The target was a bacterial acylphosphatase.

Target sequence: MPSDCKGCMAMIRKHIYYKGRVQGVGFRYTALRTARNFEVAGYVQNQMDGSVELVVEGESPQVEEFLADLAGAMGRYIRQVQEGEEPYTGEFIGFDVK

Starting minibinder: NRRARNLEVMAAFGRHAYPRLTADQRRAVDEFLRLADRLIARYRETGDEAELRRAIREALEFFRRGLESARRDGLLSPDEADDLDDLIAMARQ

Predicted complex (target, then binder):
Amino acid sequence: MPSDCKGCMAMIRKHIYYKGRVQGVGFRYTALRTARNFEVAGYVQNQMDGSVELVVEGESPQVEEFLADLAGAMGRYIRQVQEGEEPYTGEFIGFDVK
Amino acid sequence: NRRARNLEVMAAFGRHAYPRLTADQRRAVDEFLRLADRLIARYRETGDEAELRRAIREALEFFRRGLESARRDGLLSPDEADDLDDLIAMARQ
Repeated sequence: MPSDCKGCMAMIRKHIYYKGRVQGVGFRYTALRTARNFEVAGYVQNQMDGSVELVVEGESPQVEEFLADLAGAMGRYIRQVQEGEEPYTGEFIGFDVK
Repeated sequence: NRRARNLEVMAAFGRHAYPRLTADQRRAVDEFLRLADRLIARYRETGDEAELRRAIREALEFFRRGLESARRDGLLSPDEADDLDDLIAMARQ
């Protein structure tokens, strides 16, 4: 049934940069572990500037719950979040650490 | 519980590195994974933090044995080697 977010079944894509003391604290592997609890796909990767890039796709509630749990686990290391939304692609099979 | 979470994060690291490990390194990581799973399950069943604290040291020795060996053999990327250092430091607390 085609509908605009009615019932919150939209597939979404978030592209996020985490800034702060986020490298060398197990951030990427915390994201990998957290992703096992949700129906999400994407990747997490350290950046040359010290930030952590995260790209995640899935149904909106699954993506939002994943991000909330990750923020709860790693919040003390995060000083800034640059979050954007992009068109869903479906390109990912699972969630990977790069 | 922070110790149980730390074990889960270390397990994710071990599983991520696993395909590149030698047979001896895999054996050590396998023992770590088995012990970590048992400790986490028992803690969730009993809530006994003191038992978890006492038992976790053996699991950590297997983790270090396998993954510090992999680092010495050049099997971890620079980012992974840095993460390993931080995971070991975290676990010593």

All structures and changes in binding described here were predicted by computation, and none was measured.

## Candidate 1: positions 9 and 79

Two binder substitutions, V to A at position 9 and D to S at position 79, were together predicted to be damaging. In the starting design, V9 on helix 1 rested against target Y29, while D79 on helix 4 only grazed target R28. The candidate could not be placed reliably on the target, and neither substitution could be blamed alone. The starting design remained the incumbent.

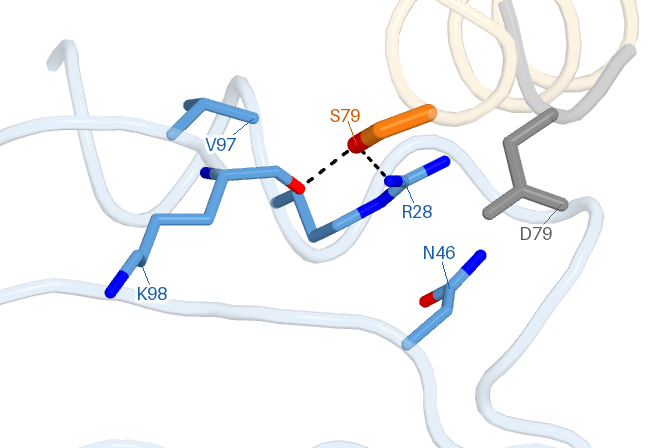
D to S at position 79 near target R28 and N46, with the old side chain gray, the new one orange and target residues blue. Each close-up shows one of several predicted models, with close polar atoms joined by dashes; only those that persist from model to model count as bonds in the text.

## Candidate 2: position 9

V to D at position 9 was predicted to be damaging. No dependable binding arrangement emerged. The substitution put a carboxylate where valine had met the ring of target Y29, and partly burying that charge was probably costly.

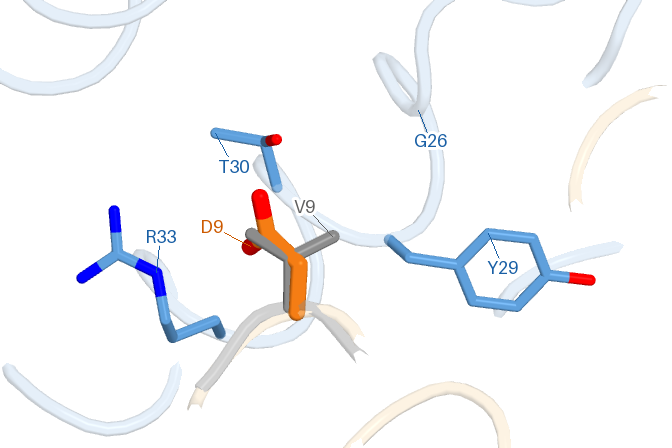
V to D at position 9, overlaid on the earlier design's pose, with target Y29, T30 and R33.

## Candidate 3: position 83

The prediction for D to I at position 83, on helix 4, was damaging. Binder D83 had formed a salt bridge with target R28 and lain against target Y29. Isoleucine could not replace the charge pairing, a plausible cause, although the modelled complex was too uncertain to confirm it.

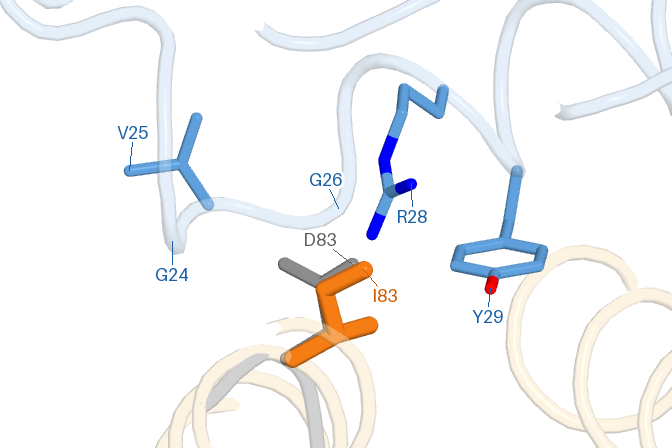
D to I at position 83, superimposed on the earlier design's pose, with target R28 and Y29.

## Candidate 4: positions 80 and 83

Combining E to Q at position 80 with D to Y at position 83 was predicted to be damaging. Binder E80 had only brushed target Y29, whereas D83 had paired with target R28. Removing both acids from helix 4 may have left that arginine without a partner, but the new contacts could not be established.

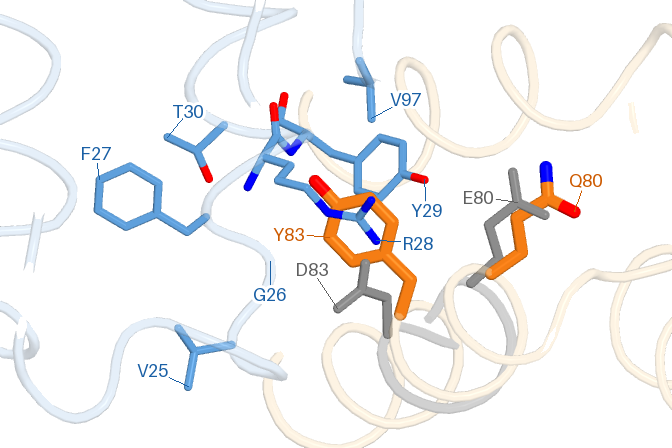
E to Q at position 80 and D to Y at position 83, laid onto the earlier design's pose, with target R28 and Y29.

## Candidate 5: position 2

R to Y at position 2 was predicted to be advantageous, and this candidate became the incumbent. Binder R2, at the start of helix 1, had sat near the similarly positive target R76. Tyrosine made no persistent target contact, suggesting that the benefit came from relieving repulsion. On helix 4, binder D79 gained a hydrogen bond to target N46, D83 gained one to the backbone of target G26, and D86 settled against target V25.

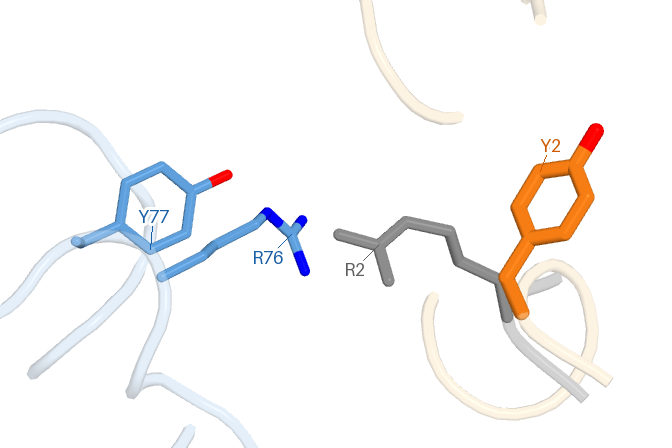
R to Y at position 2, with target R76 and Y77.

## Candidate 6: position 13

Against the new incumbent, F to Y at position 13 was predicted to be damaging. Binder F13, on helix 1, had nestled against target Y29. Tyrosine kept the ring and added a hydroxyl, which may have lacked room or a polar partner. No trustworthy placement was available to check this.

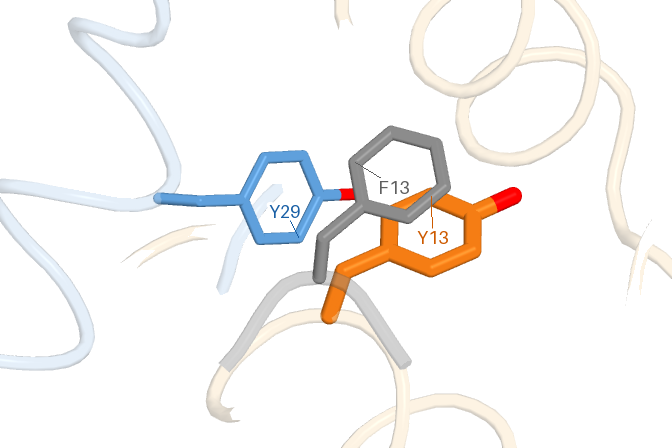
F to Y at position 13, beside target Y29.

## Candidate 7: position 13

F to V at position 13 was predicted to be severely damaging. The binder's location on the target became uncertain, and valine was probably too short to reproduce the aromatic contact with target Y29. Together with the tyrosine result, this suggested a need for a large, fully nonpolar side chain.

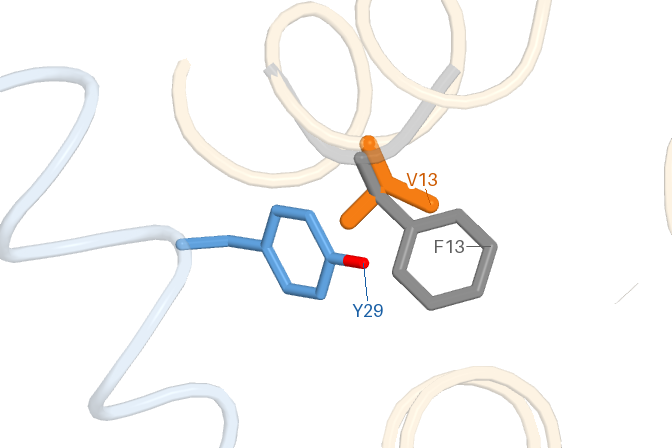
F to V at position 13, beside target Y29.

## Candidate 8: position 8

A charge reversal on helix 1, E to R at position 8, was predicted to be strongly damaging. Binder E8 had lain along target R33 and formed a salt bridge with it. Arginine presumably turned that attraction into repulsion, though the candidate gave no reliable complex to inspect.

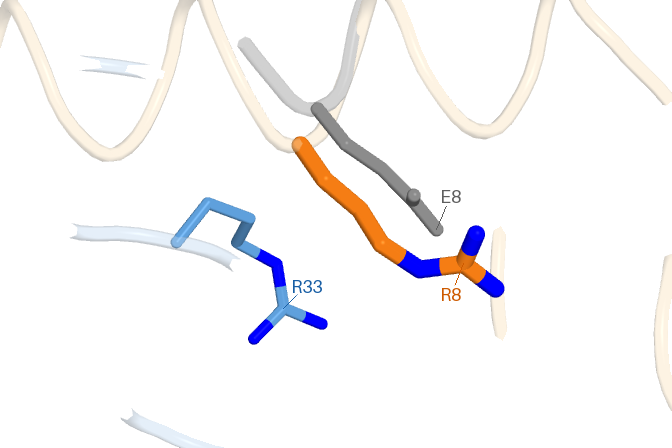
E to R at position 8, with target R33.

## Candidate 9: positions 17 and 80

A to Q at position 17 and E to D at position 80 were jointly predicted to be highly advantageous, and both were carried forward. On helix 1, A17 had made no lasting target contact, whereas Q17 hydrogen-bonded to target Y29. On helix 4, E80 had only skimmed target R28 and Y29. The shorter D80 formed a salt bridge with that arginine, and both touched and hydrogen-bonded to the tyrosine.

Binder H16 also gained hydrogen bonds to target Y29 and the backbone of target V97. The backbone of binder D79 bonded to target R28, while binder D83 lost its packing against target Y29. A better-connected polar network likely explained the gain, but the share of each substitution was unknown.

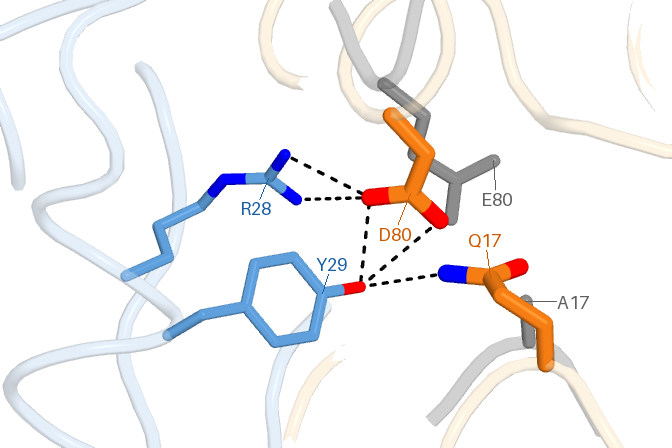
A to Q at position 17 and E to D at position 80, with target R28 and Y29.

## Candidate 10: positions 5 and 82

R to F at position 5 with D to S at position 82 was predicted to be tolerated, leaving the outcome about unchanged. On helix 1, phenylalanine leaned on target T30 and A73, where arginine had only grazed the latter. Position 82, on helix 4, stayed at the fringe of target G24. The added packing brought no net benefit in this pairing, and the incumbent was kept.

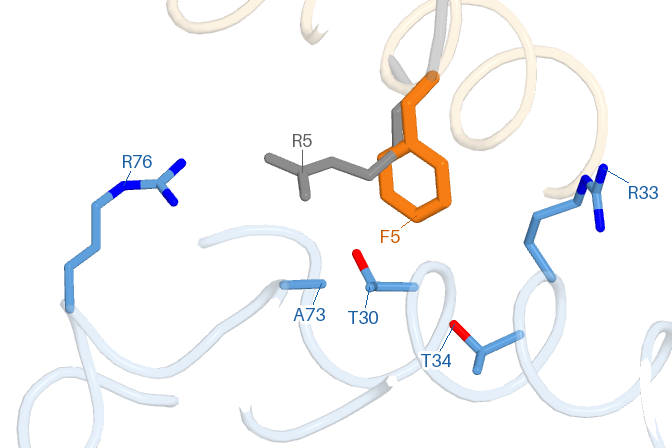
R to F at position 5, with target T30, A73 and R76.

## Candidate 11: position 39

The prediction for L to A at position 39 was advantageous, making this the incumbent. The position lay on helix 2, and neither residue touched the target consistently, so the contacts did not explain the result. An effect on the packing of the binder's own helices was possible.

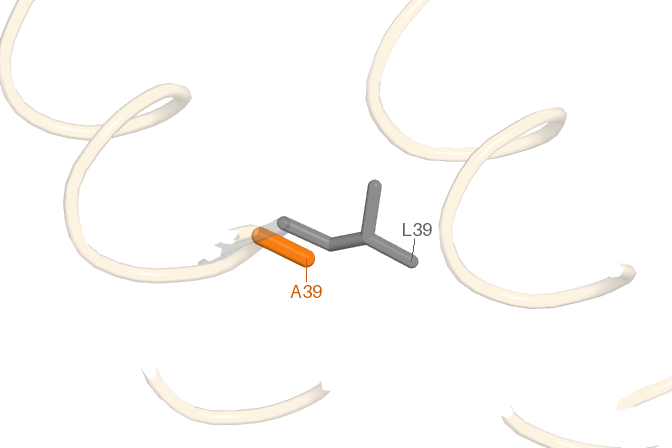
L to A at position 39, with no target residue close enough to be drawn.

## Candidate 12: positions 12 and 16

Together, A to E at position 12 and H to R at position 16 were predicted to be severely damaging. On helix 1, the small A12 had fitted against target L32 and R33. Glutamate kept the R33 contact but left L32 for a salt bridge with target R36.

Binder R16 still touched target Y29, still bonded to the backbone of target V97, and added a salt bridge with target D96. However, it lacked histidine's hydrogen bond to target Y29 and its packing against target L32 and V97. Binder D83 also lost its bond to the backbone of target G26. The new charge pairs apparently could not make up for the lost close fit, though neither substitution was tested alone.

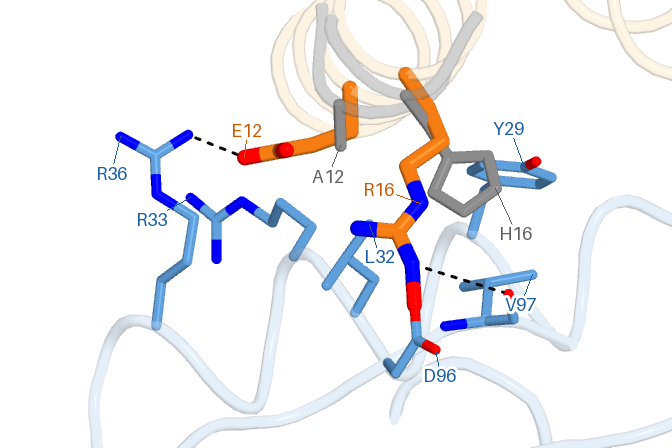
A to E at position 12 and H to R at position 16, with target Y29, L32, R36, D96 and V97.

## Candidate 13: position 79

D to Y at position 79 was predicted to be damaging. Tyrosine kept the hydrogen bond from its backbone to target R28 and still lay against target N46, but aspartate's hydrogen bond to N46 disappeared. Binder H16 also lost contact with target L32. A compact carboxylate seemed better placed than a long phenol to meet the asparagine amide.

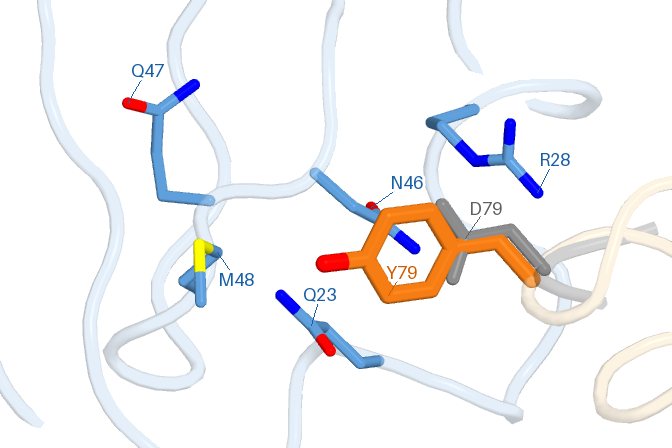
D to Y at position 79, with target R28 and N46.

## Candidate 14: position 83

D to V at position 83 came out as strongly damaging in the prediction. In the incumbent, D83 hydrogen-bonded to the backbone of the target loop G24, V25 and G26 while pairing with target R28. Valine could do neither and merely rested on target Y29. The contact of binder H16 with target L32 and the backbone bond from binder D79 to target R28 went too. The loop and arginine appeared to form a site suited to an anion.

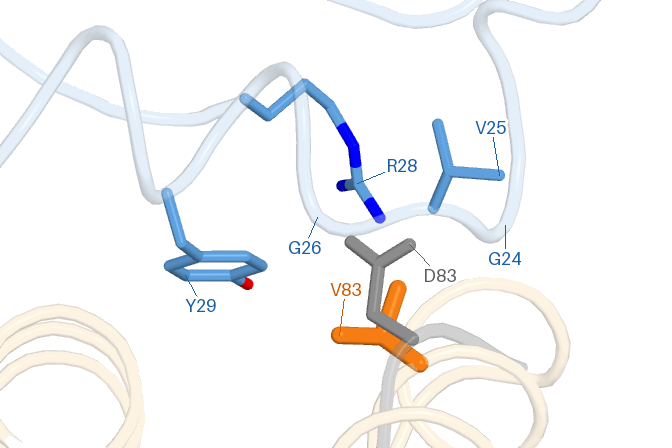
D to V at position 83, with target G24, V25, G26, R28 and Y29.

## Candidate 15: positions 17 and 83

Pairing Q to A at position 17 with D to Q at position 83 was predicted to be severely damaging. No credible bound arrangement was obtained. Alanine could not keep the hydrogen bond to target Y29, and glutamine at position 83, although polar, was longer than aspartate and had no charge to offer target R28. Either change could have contributed.

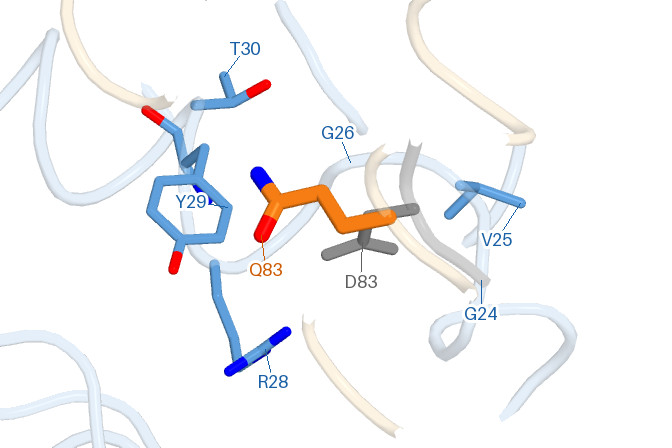
D to Q at position 83, overlaid on the earlier design's pose, with target G24, V25, G26 and R28.

## Candidate 16: positions 9 and 16

V to F at position 9 plus H to R at position 16 was predicted to be highly damaging. Binder V9 had fitted among target Y29, T30 and R33. The binder now sat differently, with F9 against target Y29, L32, R33 and R36, while R16 retained only a glancing contact with target Y29 in place of histidine's hydrogen bonds and packing. The larger side chains may have displaced helix 1, but their effects were not separated.

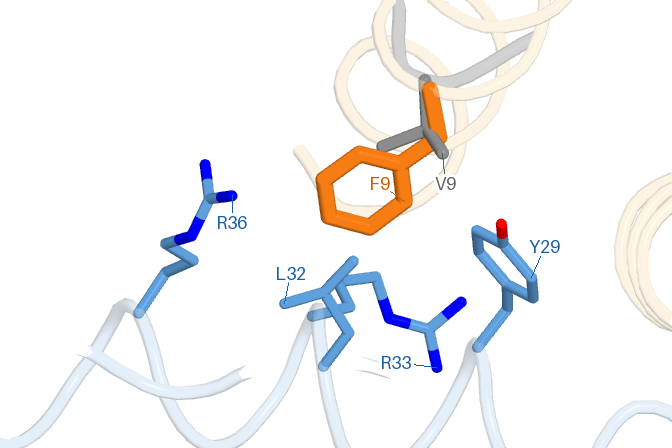
V to F at position 9, with the old binder laid onto the new pose beside target Y29, L32, R33 and R36.

## Candidate 17: position 83

On its own, D to Y at position 83 was predicted to be strongly damaging. Tyrosine contacted target G24, G26 and Y29 and bonded to the backbone of G26, but gave up the other loop hydrogen bonds and the salt bridge with target R28. Binder V9 also came away from target Y29 and T30, and binder H16 lost its hydrogen bond to Y29. The bulky, neutral ring thus seemed to disturb helix 1 as well.

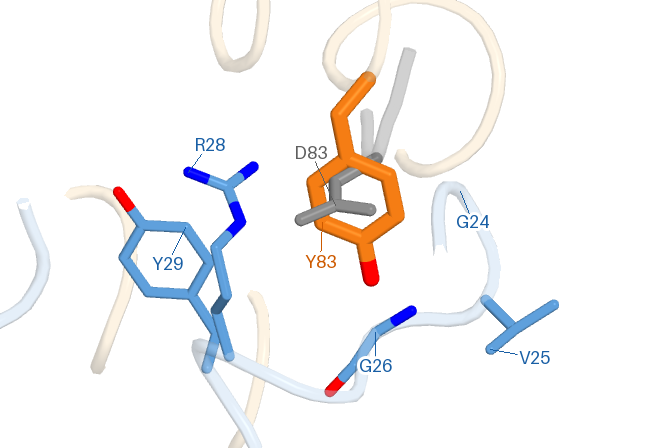
D to Y at position 83, with target G24, G26, R28 and Y29.

## Candidate 18: position 5

R to K at position 5 was predicted to be tolerated, with essentially no change, so the incumbent stood. In the incumbent's model, R5 had hydrogen-bonded to target T34 and formed a salt bridge with target D69, whereas lysine found no regular partner. The arginine's contacts had varied between models, which suggested that they contributed little.

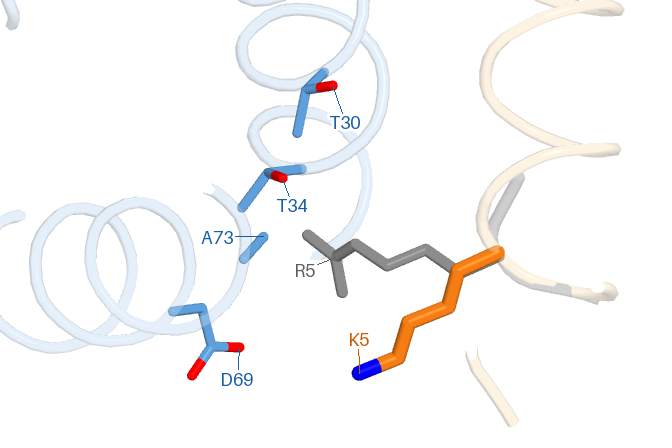
R to K at position 5, with target T34, D69 and A73.

## Candidate 19: position 86

D to F at position 86 was predicted to be advantageous and was retained. On helix 4, aspartate had touched target V25, while phenylalanine spread across target G24, V25 and Y77. This largely nonpolar patch probably suited a ring better than a charge. The backbone bond from binder D79 to target R28 was lost, but so was a potentially repulsive approach of binder R44 to target R33.

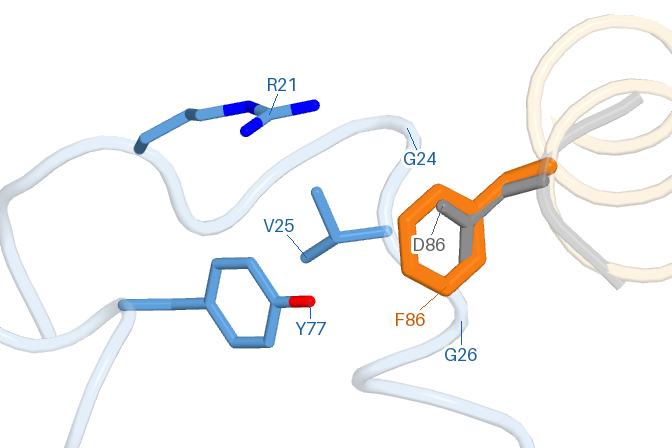
D to F at position 86, with target G24, V25 and Y77.

## The resulting design

Candidate 19 was the best overall and was predicted to be far better than the start. It carried R to Y at position 2, A to Q at position 17, L to A at position 39, E to D at position 80 and D to F at position 86.

Final sequence: NYRARNLEVMAAFGRHQYPRLTADQRRAVDEFLRLADRAIARYRETGDEAELRRAIREALEFFRRGLESARRDGLLSPDDADDLDFLIAMARQ

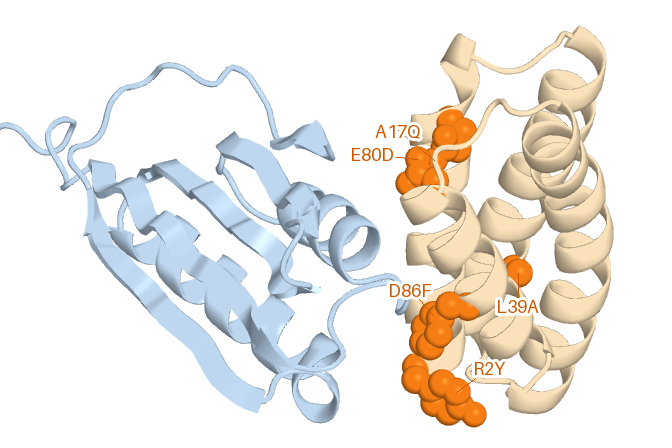
The whole final complex, with the target pale blue, the binder pale orange and side chains that differ from the start as orange spheres.

The predictions favored a binder that surrounded target Y29 from helices 1 and 4, with nonpolar packing from V9 and F13 and hydrogen bonds from H16, Q17 and D80. On helix 1, the preferred design also paired the acidic E8 with target R33 and kept the small A12 against target L32.

On helix 4, they favored short acids: D79 for target N46, D80 for target R28, and especially D83 for that arginine and the neighboring loop backbone. Every candidate that replaced D83 fared worse. An aromatic ring at position 86 suited the patch around target V25 and Y77. Position 5 was permissive, and alanine was preferred to leucine at position 39 for reasons the contacts did not reveal.

The predictions argued against positive charge facing target R33 or R76, an acid at position 9, and a smaller or hydroxyl-bearing side chain at position 13. They also disfavored arginine at position 16 combined with a larger residue at position 9 or 12, even where new salt bridges formed.